The target is a DUF1330 domain-containing protein. The site considered here spans a helical face and neighbouring strands, and it mixes hydrophobic side chains with polar ones.

Target sequence: MENQSPAKGYLIATFTIHDQATFQKYVEAGGHLAAKFNGKVILFDANPKIVEGKSEAIIALMEFATASDAERFYNSPEYTAARQFRISATTSTIILAEGLAQ

The binder is a nanobody, starting from this sequence: EVQLVESGGGVVQPGGSLRLSCVASRILSDRNTLAWYRQTPGNQRDWLATIIPGSLTLYADSVKGRFTVSRDNAKNTVYLQMNSLRPEDTALYYCRDNSYNYWGQGTLVTVSS

Backbone model:
Amino acid sequence: MENQSPAKGYLIATFTIHDQATFQKYVEAGGHLAAKFNGKVILFDANPKIVEGKSEAIIALMEFATASDAERFYNSPEYTAARQFRISATTSTIILAEGLAQ
Amino acid sequence: EVQLVESGGGVVQPGGSLRLSCVASRILSDRNTLAWYRQTPGNQRDWLATIIPGSLTLYADSVKGRFTVSRDNAKNTVYLQMNSLRPEDTALYYCRDNSYNYWGQGTLVTVSS
């Protein structure tokens, strides 16, 4: 093979919102940040069908050009400040993962 | 660039209804998060309602039960249905693309007794 594409980075989220006004502050502070790190939301389902096991009410998936981009996003000063609103407003699980080699 | 155009404002009596529209000229990859705000002279813009991908909606306490946000993705349009309007709802109403921090020009709603 001439080249392999770099493996993508992913942020996988499940969450339930308890405080809508505070969650809106998270949206305002952080809603534009993923694009700065070559990321985009590729799945957002506010009413997923849970077929086995437990999950929070909402599922979201962000895809980044690389796993390093996802880590830089999550650890950036801007997102670190913004995520305090999300942590306060939700019960959530956030996972960073690397995709398979392309 | 995304351009946002609000419309549907006007003069209405208390207890009345209006539906505002926010039309986007182009869609960028994560523009699906849109929000409605309003502003009176000398004050900050107040957040009212947000629609997020997957049709998740959020509302400020001041408008819950009276206002409904919705969208028609085929038309690149987000709506704000405003019911049971009160004189304090008089304001300039804006839509905003929170994903890229774009604002519309605003549409005026006047609720006069």

All structures and binding outcomes here come from computation, and none has been checked by experiment. Residues are numbered sequentially along each chain, not by an antibody scheme.

At the start, the binder's CDR2 loop lays Ile52, Pro53 and Leu56 against target Phe44, and Leu58 against target Gln20, Phe23 and Gln24. Binder Trp47 and Thr50 hydrogen-bond to target Gln24, and binder Tyr37 to target Glu28. Each candidate is made from, and compared with, the best design so far, called the parent sequence.

## Two leucines in CDR3

What do Asn98Leu and Tyr100Leu do? Together they are predicted to strengthen binding, and this candidate becomes the parent sequence. Asn98 rests against target Val27, whereas Leu98 reaches both Val27 and Glu28. Leucine plausibly suits the valine and the hydrocarbon stem of the glutamate better than an amide does. Leu100 gives up the tyrosine's faint contact with target Ala35, and the two effects cannot be separated.

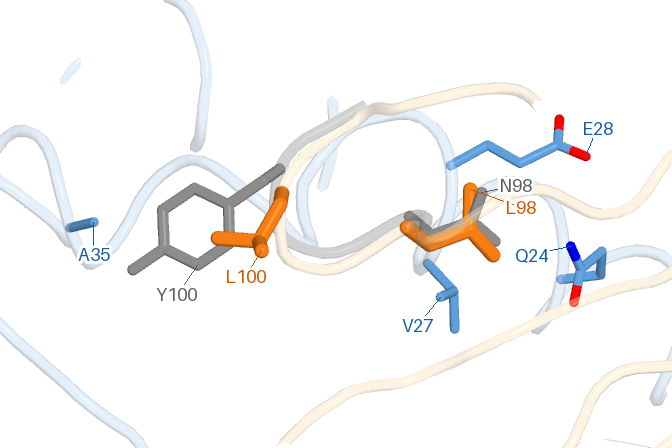
Asn98Leu and Tyr100Leu, with old side chains in gray, new ones in orange, and target Gln24, Val27, Glu28 and Ala35 in blue. These views use one predicted model apiece and draw its polar contacts as dashes; the text goes by what most predictions agree on, which may be fewer bonds.

## Redistributing bulk in CDR2

How does Ile52Phe with Leu56Val fare? Predicted affinity is about the same, so the parent sequence stays. Phe52 adds target Phe23 and Val27 to its Phe44 contact, while the shorter Val56 no longer reaches target Ile58. Elsewhere, contacts form with target Val41 and His32, and one with Ala21 disappears. The gains and losses may cancel.

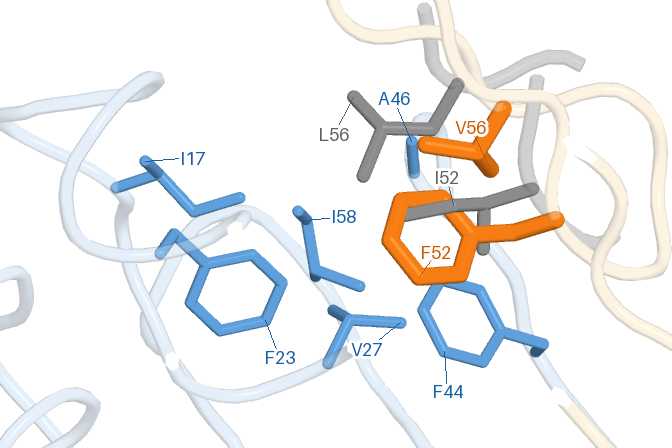
Ile52Phe and Leu56Val beside target Phe23, Val27, Phe44 and Ile58.

## Polar swaps at 50 and 99

What follows from Thr50Ser and Ser99His? The modelled interaction hardly changes in strength, and neither is kept. Serine retains the hydroxyl and the hydrogen bond to target Gln24, while His99 only grazes target His32. Binder Tyr37 and Leu98 lose some contact with the helix at no evident net cost.

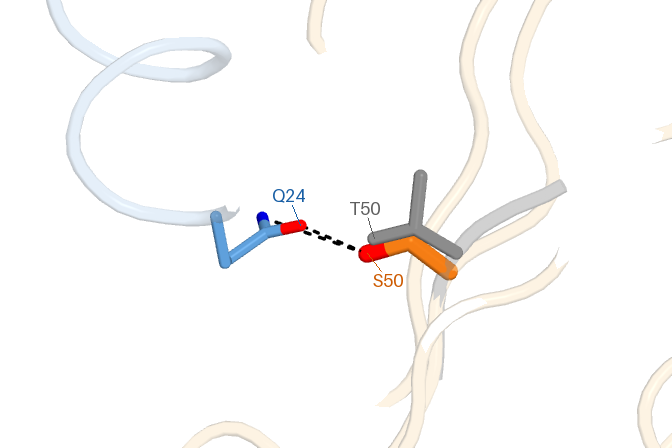
Thr50Ser next to target Gln24.

## Serine and glutamate at 58 and 59

What happens with Leu58Ser and Tyr59Glu? The candidate is predicted to bind far worse and is dropped. In the parent sequence, Leu58 lies against the target helix and Tyr59 makes a backbone hydrogen bond to target Gln20. The candidate cannot be placed reliably, so its contacts are unknown. Losing the leucine's hydrophobic surface is one possible cause, and the new charge is another.

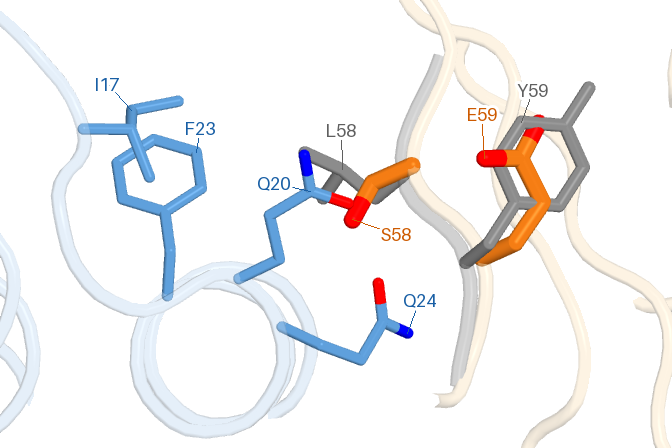
Leu58Ser and Tyr59Glu, laid onto the parent's pose near target Gln20, Phe23 and Gln24.

## Leucine at 52, tyrosine at 56

How does the complex respond to Ile52Leu and Leu56Tyr? The modelled interaction gets stronger, and both mutations are carried forward. Leu52 touches target Val27 as well as Phe44. Tyr56 keeps the contacts with target Phe44, Ala46 and Ile58 and extends to Ile17. The pair probably covers this hydrophobic patch more fully, though either mutation could supply most of the gain.

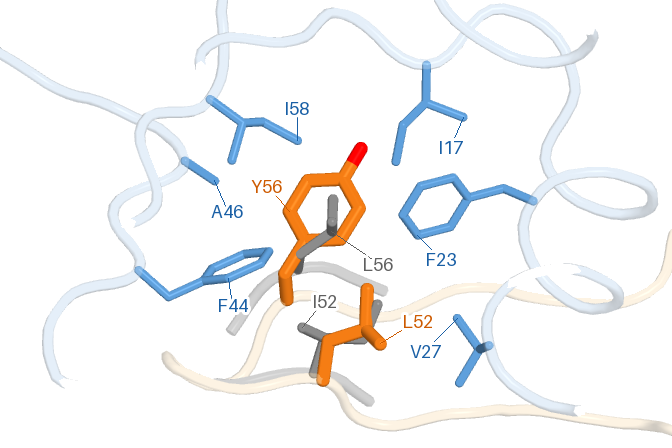
Ile52Leu and Leu56Tyr among target Ile17, Val27, Phe44, Ala46 and Ile58.

## Aliphatic side chains at 59 and 99

Do Tyr59Leu and Ser99Val make a difference? Predicted binding is essentially unchanged, and the parent sequence stands. Leu59 preserves the backbone hydrogen bond to target Gln20, which evidently needs no tyrosine ring. Val99, like serine, only brushes target Gly31 and His32. Binder Leu58 gains contact with target Gln24, while binder Tyr37 loses its bond to that residue, and both Tyr37 and Leu98 stop packing against target Glu28.

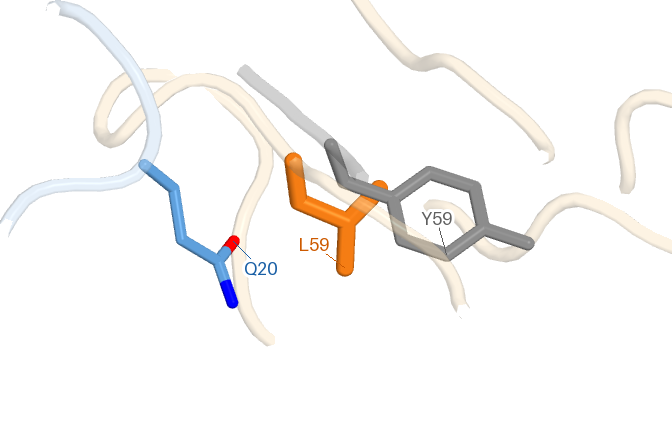
Tyr59Leu beside target Gln20.

## Asparagine at 56, glycine at 98

What comes of Tyr56Asn with Leu98Gly? They are predicted to destabilize the complex greatly and are discarded. Asn56 keeps only target Ala46, losing Ile17, Phe44 and Ile58. Gly98 has no side chain to lay against target Val27 and Glu28. Binder Leu52 also leaves Val27, and binder Trp47 loses its hydrogen bond to target Gln24. Stripping nonpolar surface from two parts of the interface is the likely cause.

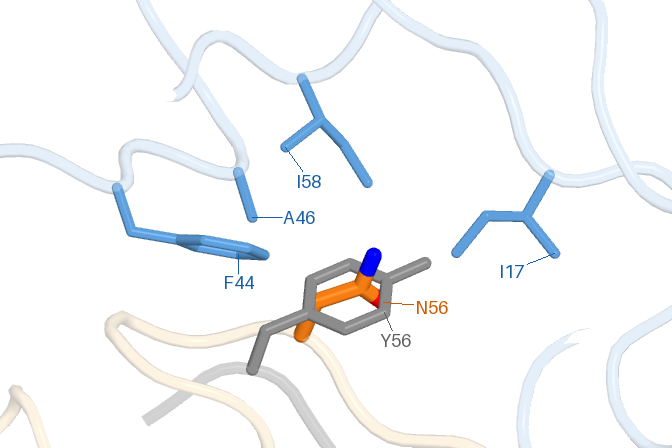
Tyr56Asn with target Ile17, Phe44, Ala46 and Ile58.

## Mutations in all three loops

Where do Arg31Asp, Thr50Tyr, Leu98Val and Asn101Ser lead? Predicted affinity is far lower, and none is retained. Asp31 removes a positive charge near target Lys40, and Ser101 replaces a residue that only skims target His32. Tyr50 puts a large ring where threonine bonds to target Gln24, and Val98 shortens the side chain facing target Val27 and Glu28. Crowding or lost packing could be responsible, but there is no dependable model of this complex to tell.

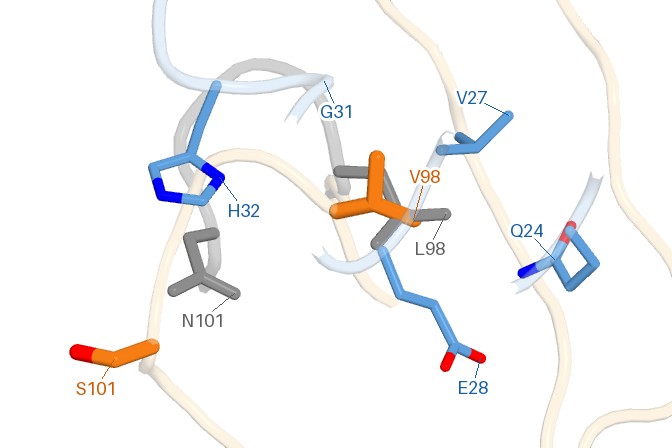
Leu98Val and Asn101Ser, laid onto the parent's pose near target Val27, Glu28 and His32.

## Rings in CDR1 and CDR3

What is the effect of Arg31Phe, Asn32Asp, Ser99Thr and Leu100Tyr? The candidate is predicted to bind about as well as the parent sequence, which remains in place. Phe31 removes the like charge near target Lys40 and settles against target Val41 and Ile42. Binder residues 32 and 100 still make no lasting contact, and 99 stays marginal. The contacts do not explain why the added packing brings no gain.

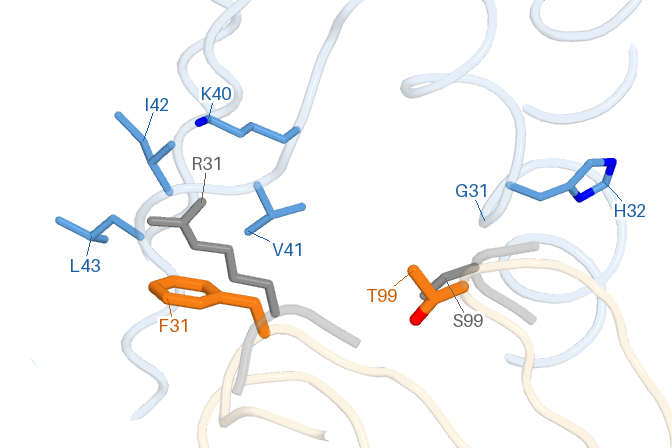
Arg31Phe and Ser99Thr with target Gly31, His32, Lys40, Val41 and Ile42.

## Asparagine at 58, histidine at 100

How do Leu58Asn and Leu100His fare? They are predicted to weaken binding sharply and are set aside. Asn58 forms hydrogen bonds to target Gln20, including its backbone, but loses the leucine's contact with target Phe23. His100 makes only glancing contact with target His32. Binder Tyr37 and Tyr59 lose their bonds to target Gln24 and Gln20, respectively, and binder Trp47 leaves target Ala21. An amide must shed water to bond at an interface, so its new bonds may not repay these losses.

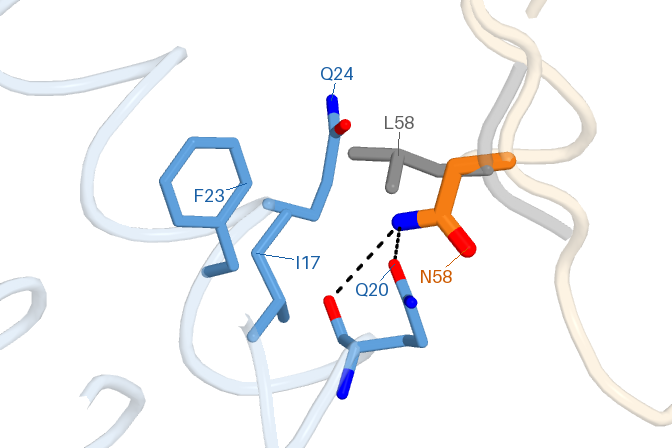
Leu58Asn beside target Gln20, Phe23 and Gln24.

## Glutamate at 56, phenylalanine at 59

What do Tyr56Glu and Tyr59Phe bring? The modelled interaction gets much weaker, so the parent sequence is kept. No trustworthy pose emerges. Since leucine is tolerated at 59, suspicion falls on Glu56, which would put a charge against hydrophobic target Ile17, Phe44, Ala46 and Ile58.

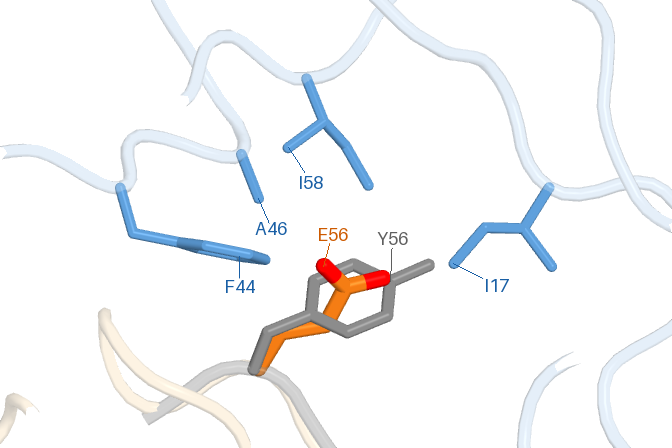
Tyr56Glu, laid onto the parent's pose among target Ile17, Phe44, Ala46 and Ile58.

## Phenylalanine at 56, threonine at 99

What changes with Tyr56Phe and Ser99Thr? Predicted affinity stays level, and neither is adopted. Phe56 still meets target Ile17, Ala46 and Ile58, although the Phe44 contact drops out. Thr99 remains at the fringe, by target Gly31 and His32. The tyrosine's hydroxyl appears dispensable.

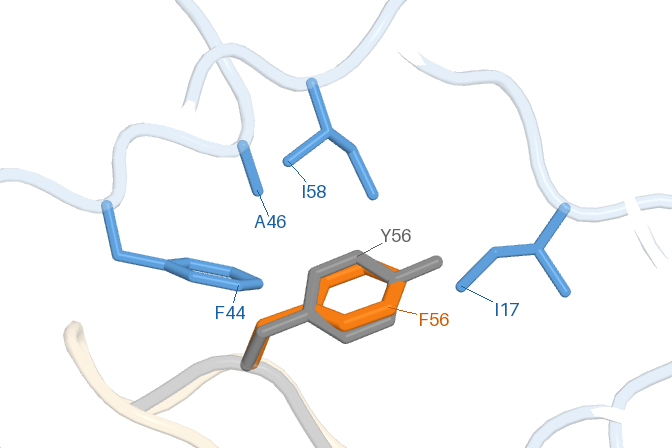
Tyr56Phe with target Ile17, Phe44, Ala46 and Ile58.

## Methionine at 52, phenylalanine at 56

What if Tyr56Phe comes with Leu52Met? The predicted stability of the complex is much the same, and the parent sequence stays. Flexible, nonpolar methionine meets target Val27 and Phe44 as leucine does, and here Phe56 keeps all of the tyrosine's partners. The patch seems to accept similar hydrophobic shapes.

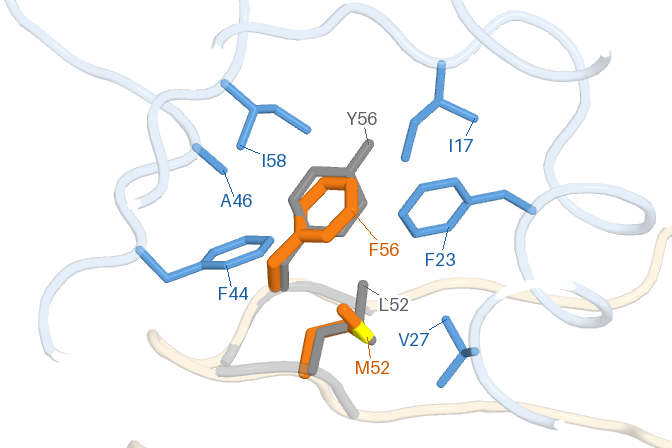
Leu52Met and Tyr56Phe near target Ile17, Val27, Phe44 and Ile58.

## Small side chains across the loops

What results from Ser29Thr, Arg31Ala, Gly54Ala and Ser99Asp? Predicted affinity is higher, and all four enter the parent sequence. The methyl of Ala54 rests on target Phe44, which glycine scarcely reaches. Ala31 removes the positive charge near target Lys40 and lightly touches Val41. Thr29 makes no steady contact, and Asp99 stays peripheral. Closer packing and reduced repulsion may both help, but no mutation is isolated, and the earlier candidate with Phe31 also lost the arginine without a gain.

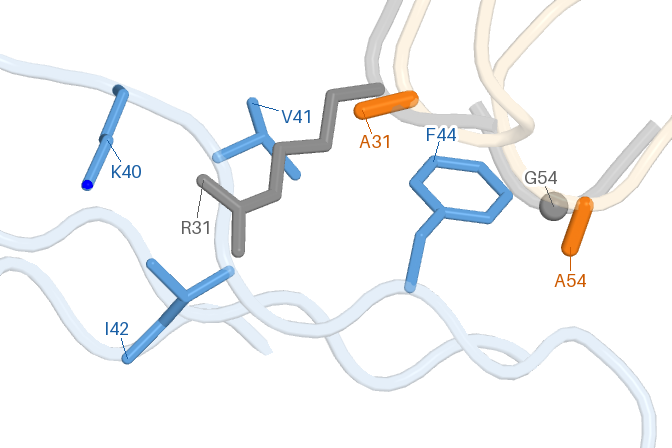
Arg31Ala and Gly54Ala with target Lys40, Val41, Ile42 and Phe44.

## Moving an aspartate

Do Asn32Asp and Asp99Thr shift the balance? They leave predicted binding about where it is and are not carried forward. Binder residue 32 has no stable partner in either form, and Thr99 skims target Gly31 and His32 as aspartate does. This suggests that the charge at 99 contributes little to the preceding gain.

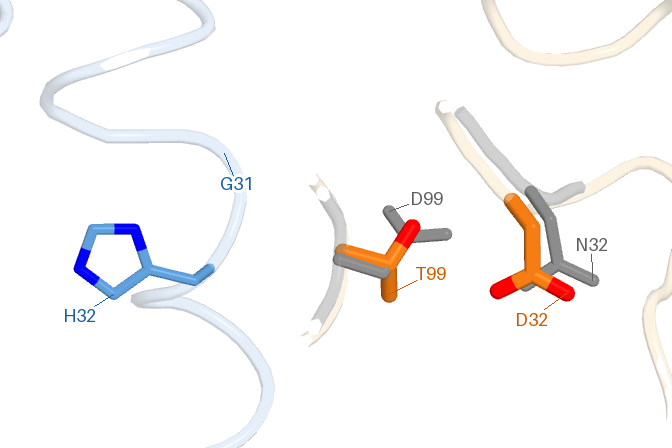
Asn32Asp and Asp99Thr with target Gly31 and His32.

## Branched side chains in CDR3

How does Leu98Ile with Asp99Val compare? It is predicted to bind worse and is not kept. Ile98 holds target Val27 but loses Glu28, and binder Tyr37 loses its bond to target Gln24. Valine at 99 remains marginal and was tolerated before, so isoleucine's branching near the backbone may be the poorer fit. The contacts alone do not settle this, because the Tyr59Leu and Ser99Val candidate loses the same ones without a penalty.

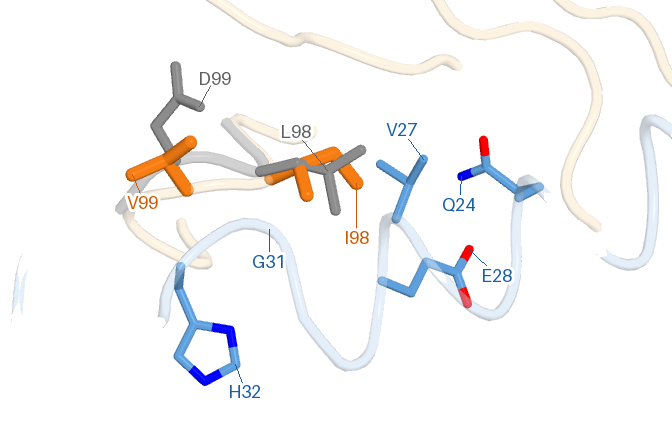
Leu98Ile and Asp99Val beside target Val27, Glu28, Gly31 and His32.

## Tryptophan at 56, alanine at 58

What happens with Tyr56Trp and Leu58Ala? The pair is predicted to weaken binding greatly, and the parent sequence stands. Trp56 touches the same target residues as tyrosine, and Ala58 still touches target Gln20, so the contacts offer no clear explanation. Tryptophan may be too bulky, or alanine too small. The latter would fit the other candidates that replace binder Leu58.

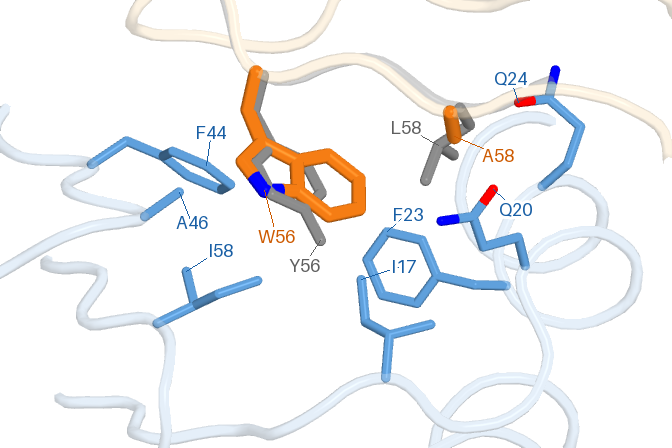
Tyr56Trp and Leu58Ala with target Ile17, Gln20, Phe23, Phe44 and Ile58.

## The resulting design

The best design overall carries Ser29Thr, Arg31Ala, Ile52Leu, Gly54Ala, Leu56Tyr, Asn98Leu, Ser99Asp and Tyr100Leu. It is predicted to bind far better than the starting nanobody, and its interface is modelled with confidence.

Final sequence: EVQLVESGGGVVQPGGSLRLSCVASRILTDANTLAWYRQTPGNQRDWLATILPASYTLYADSVKGRFTVSRDNAKNTVYLQMNSLRPEDTALYYCRDLDLNYWGQGTLVTVSS

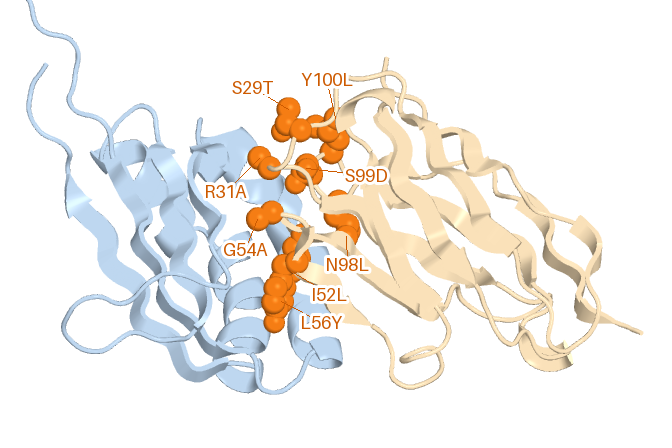
The final complex, with the target in pale blue, the binder in pale orange, and side chains that differ from the start as orange spheres.

The predictions favor hydrophobic cover over target Phe44 and its neighbours. On the binder, that means tyrosine or phenylalanine at 56, leucine or methionine at 52, and Pro53 with, probably, alanine at 54. Along the helix they favor leucine at 98, against target Val27 and Glu28, and leucine at 58, against target Gln20. Binder Tyr37, Trp47 and a small hydroxyl side chain at 50 supply hydrogen bonds around target Gln24 and Glu28, while position 59 makes a backbone bond to Gln20.

Binder positions 32, 99 and 100 appear more permissive. The choices to avoid are small polar or charged residues at 56, smaller or polar replacements for Leu58, and glycine or beta-branched residues at 98. Each appears only in candidates with lower predicted affinity, though always alongside other mutations.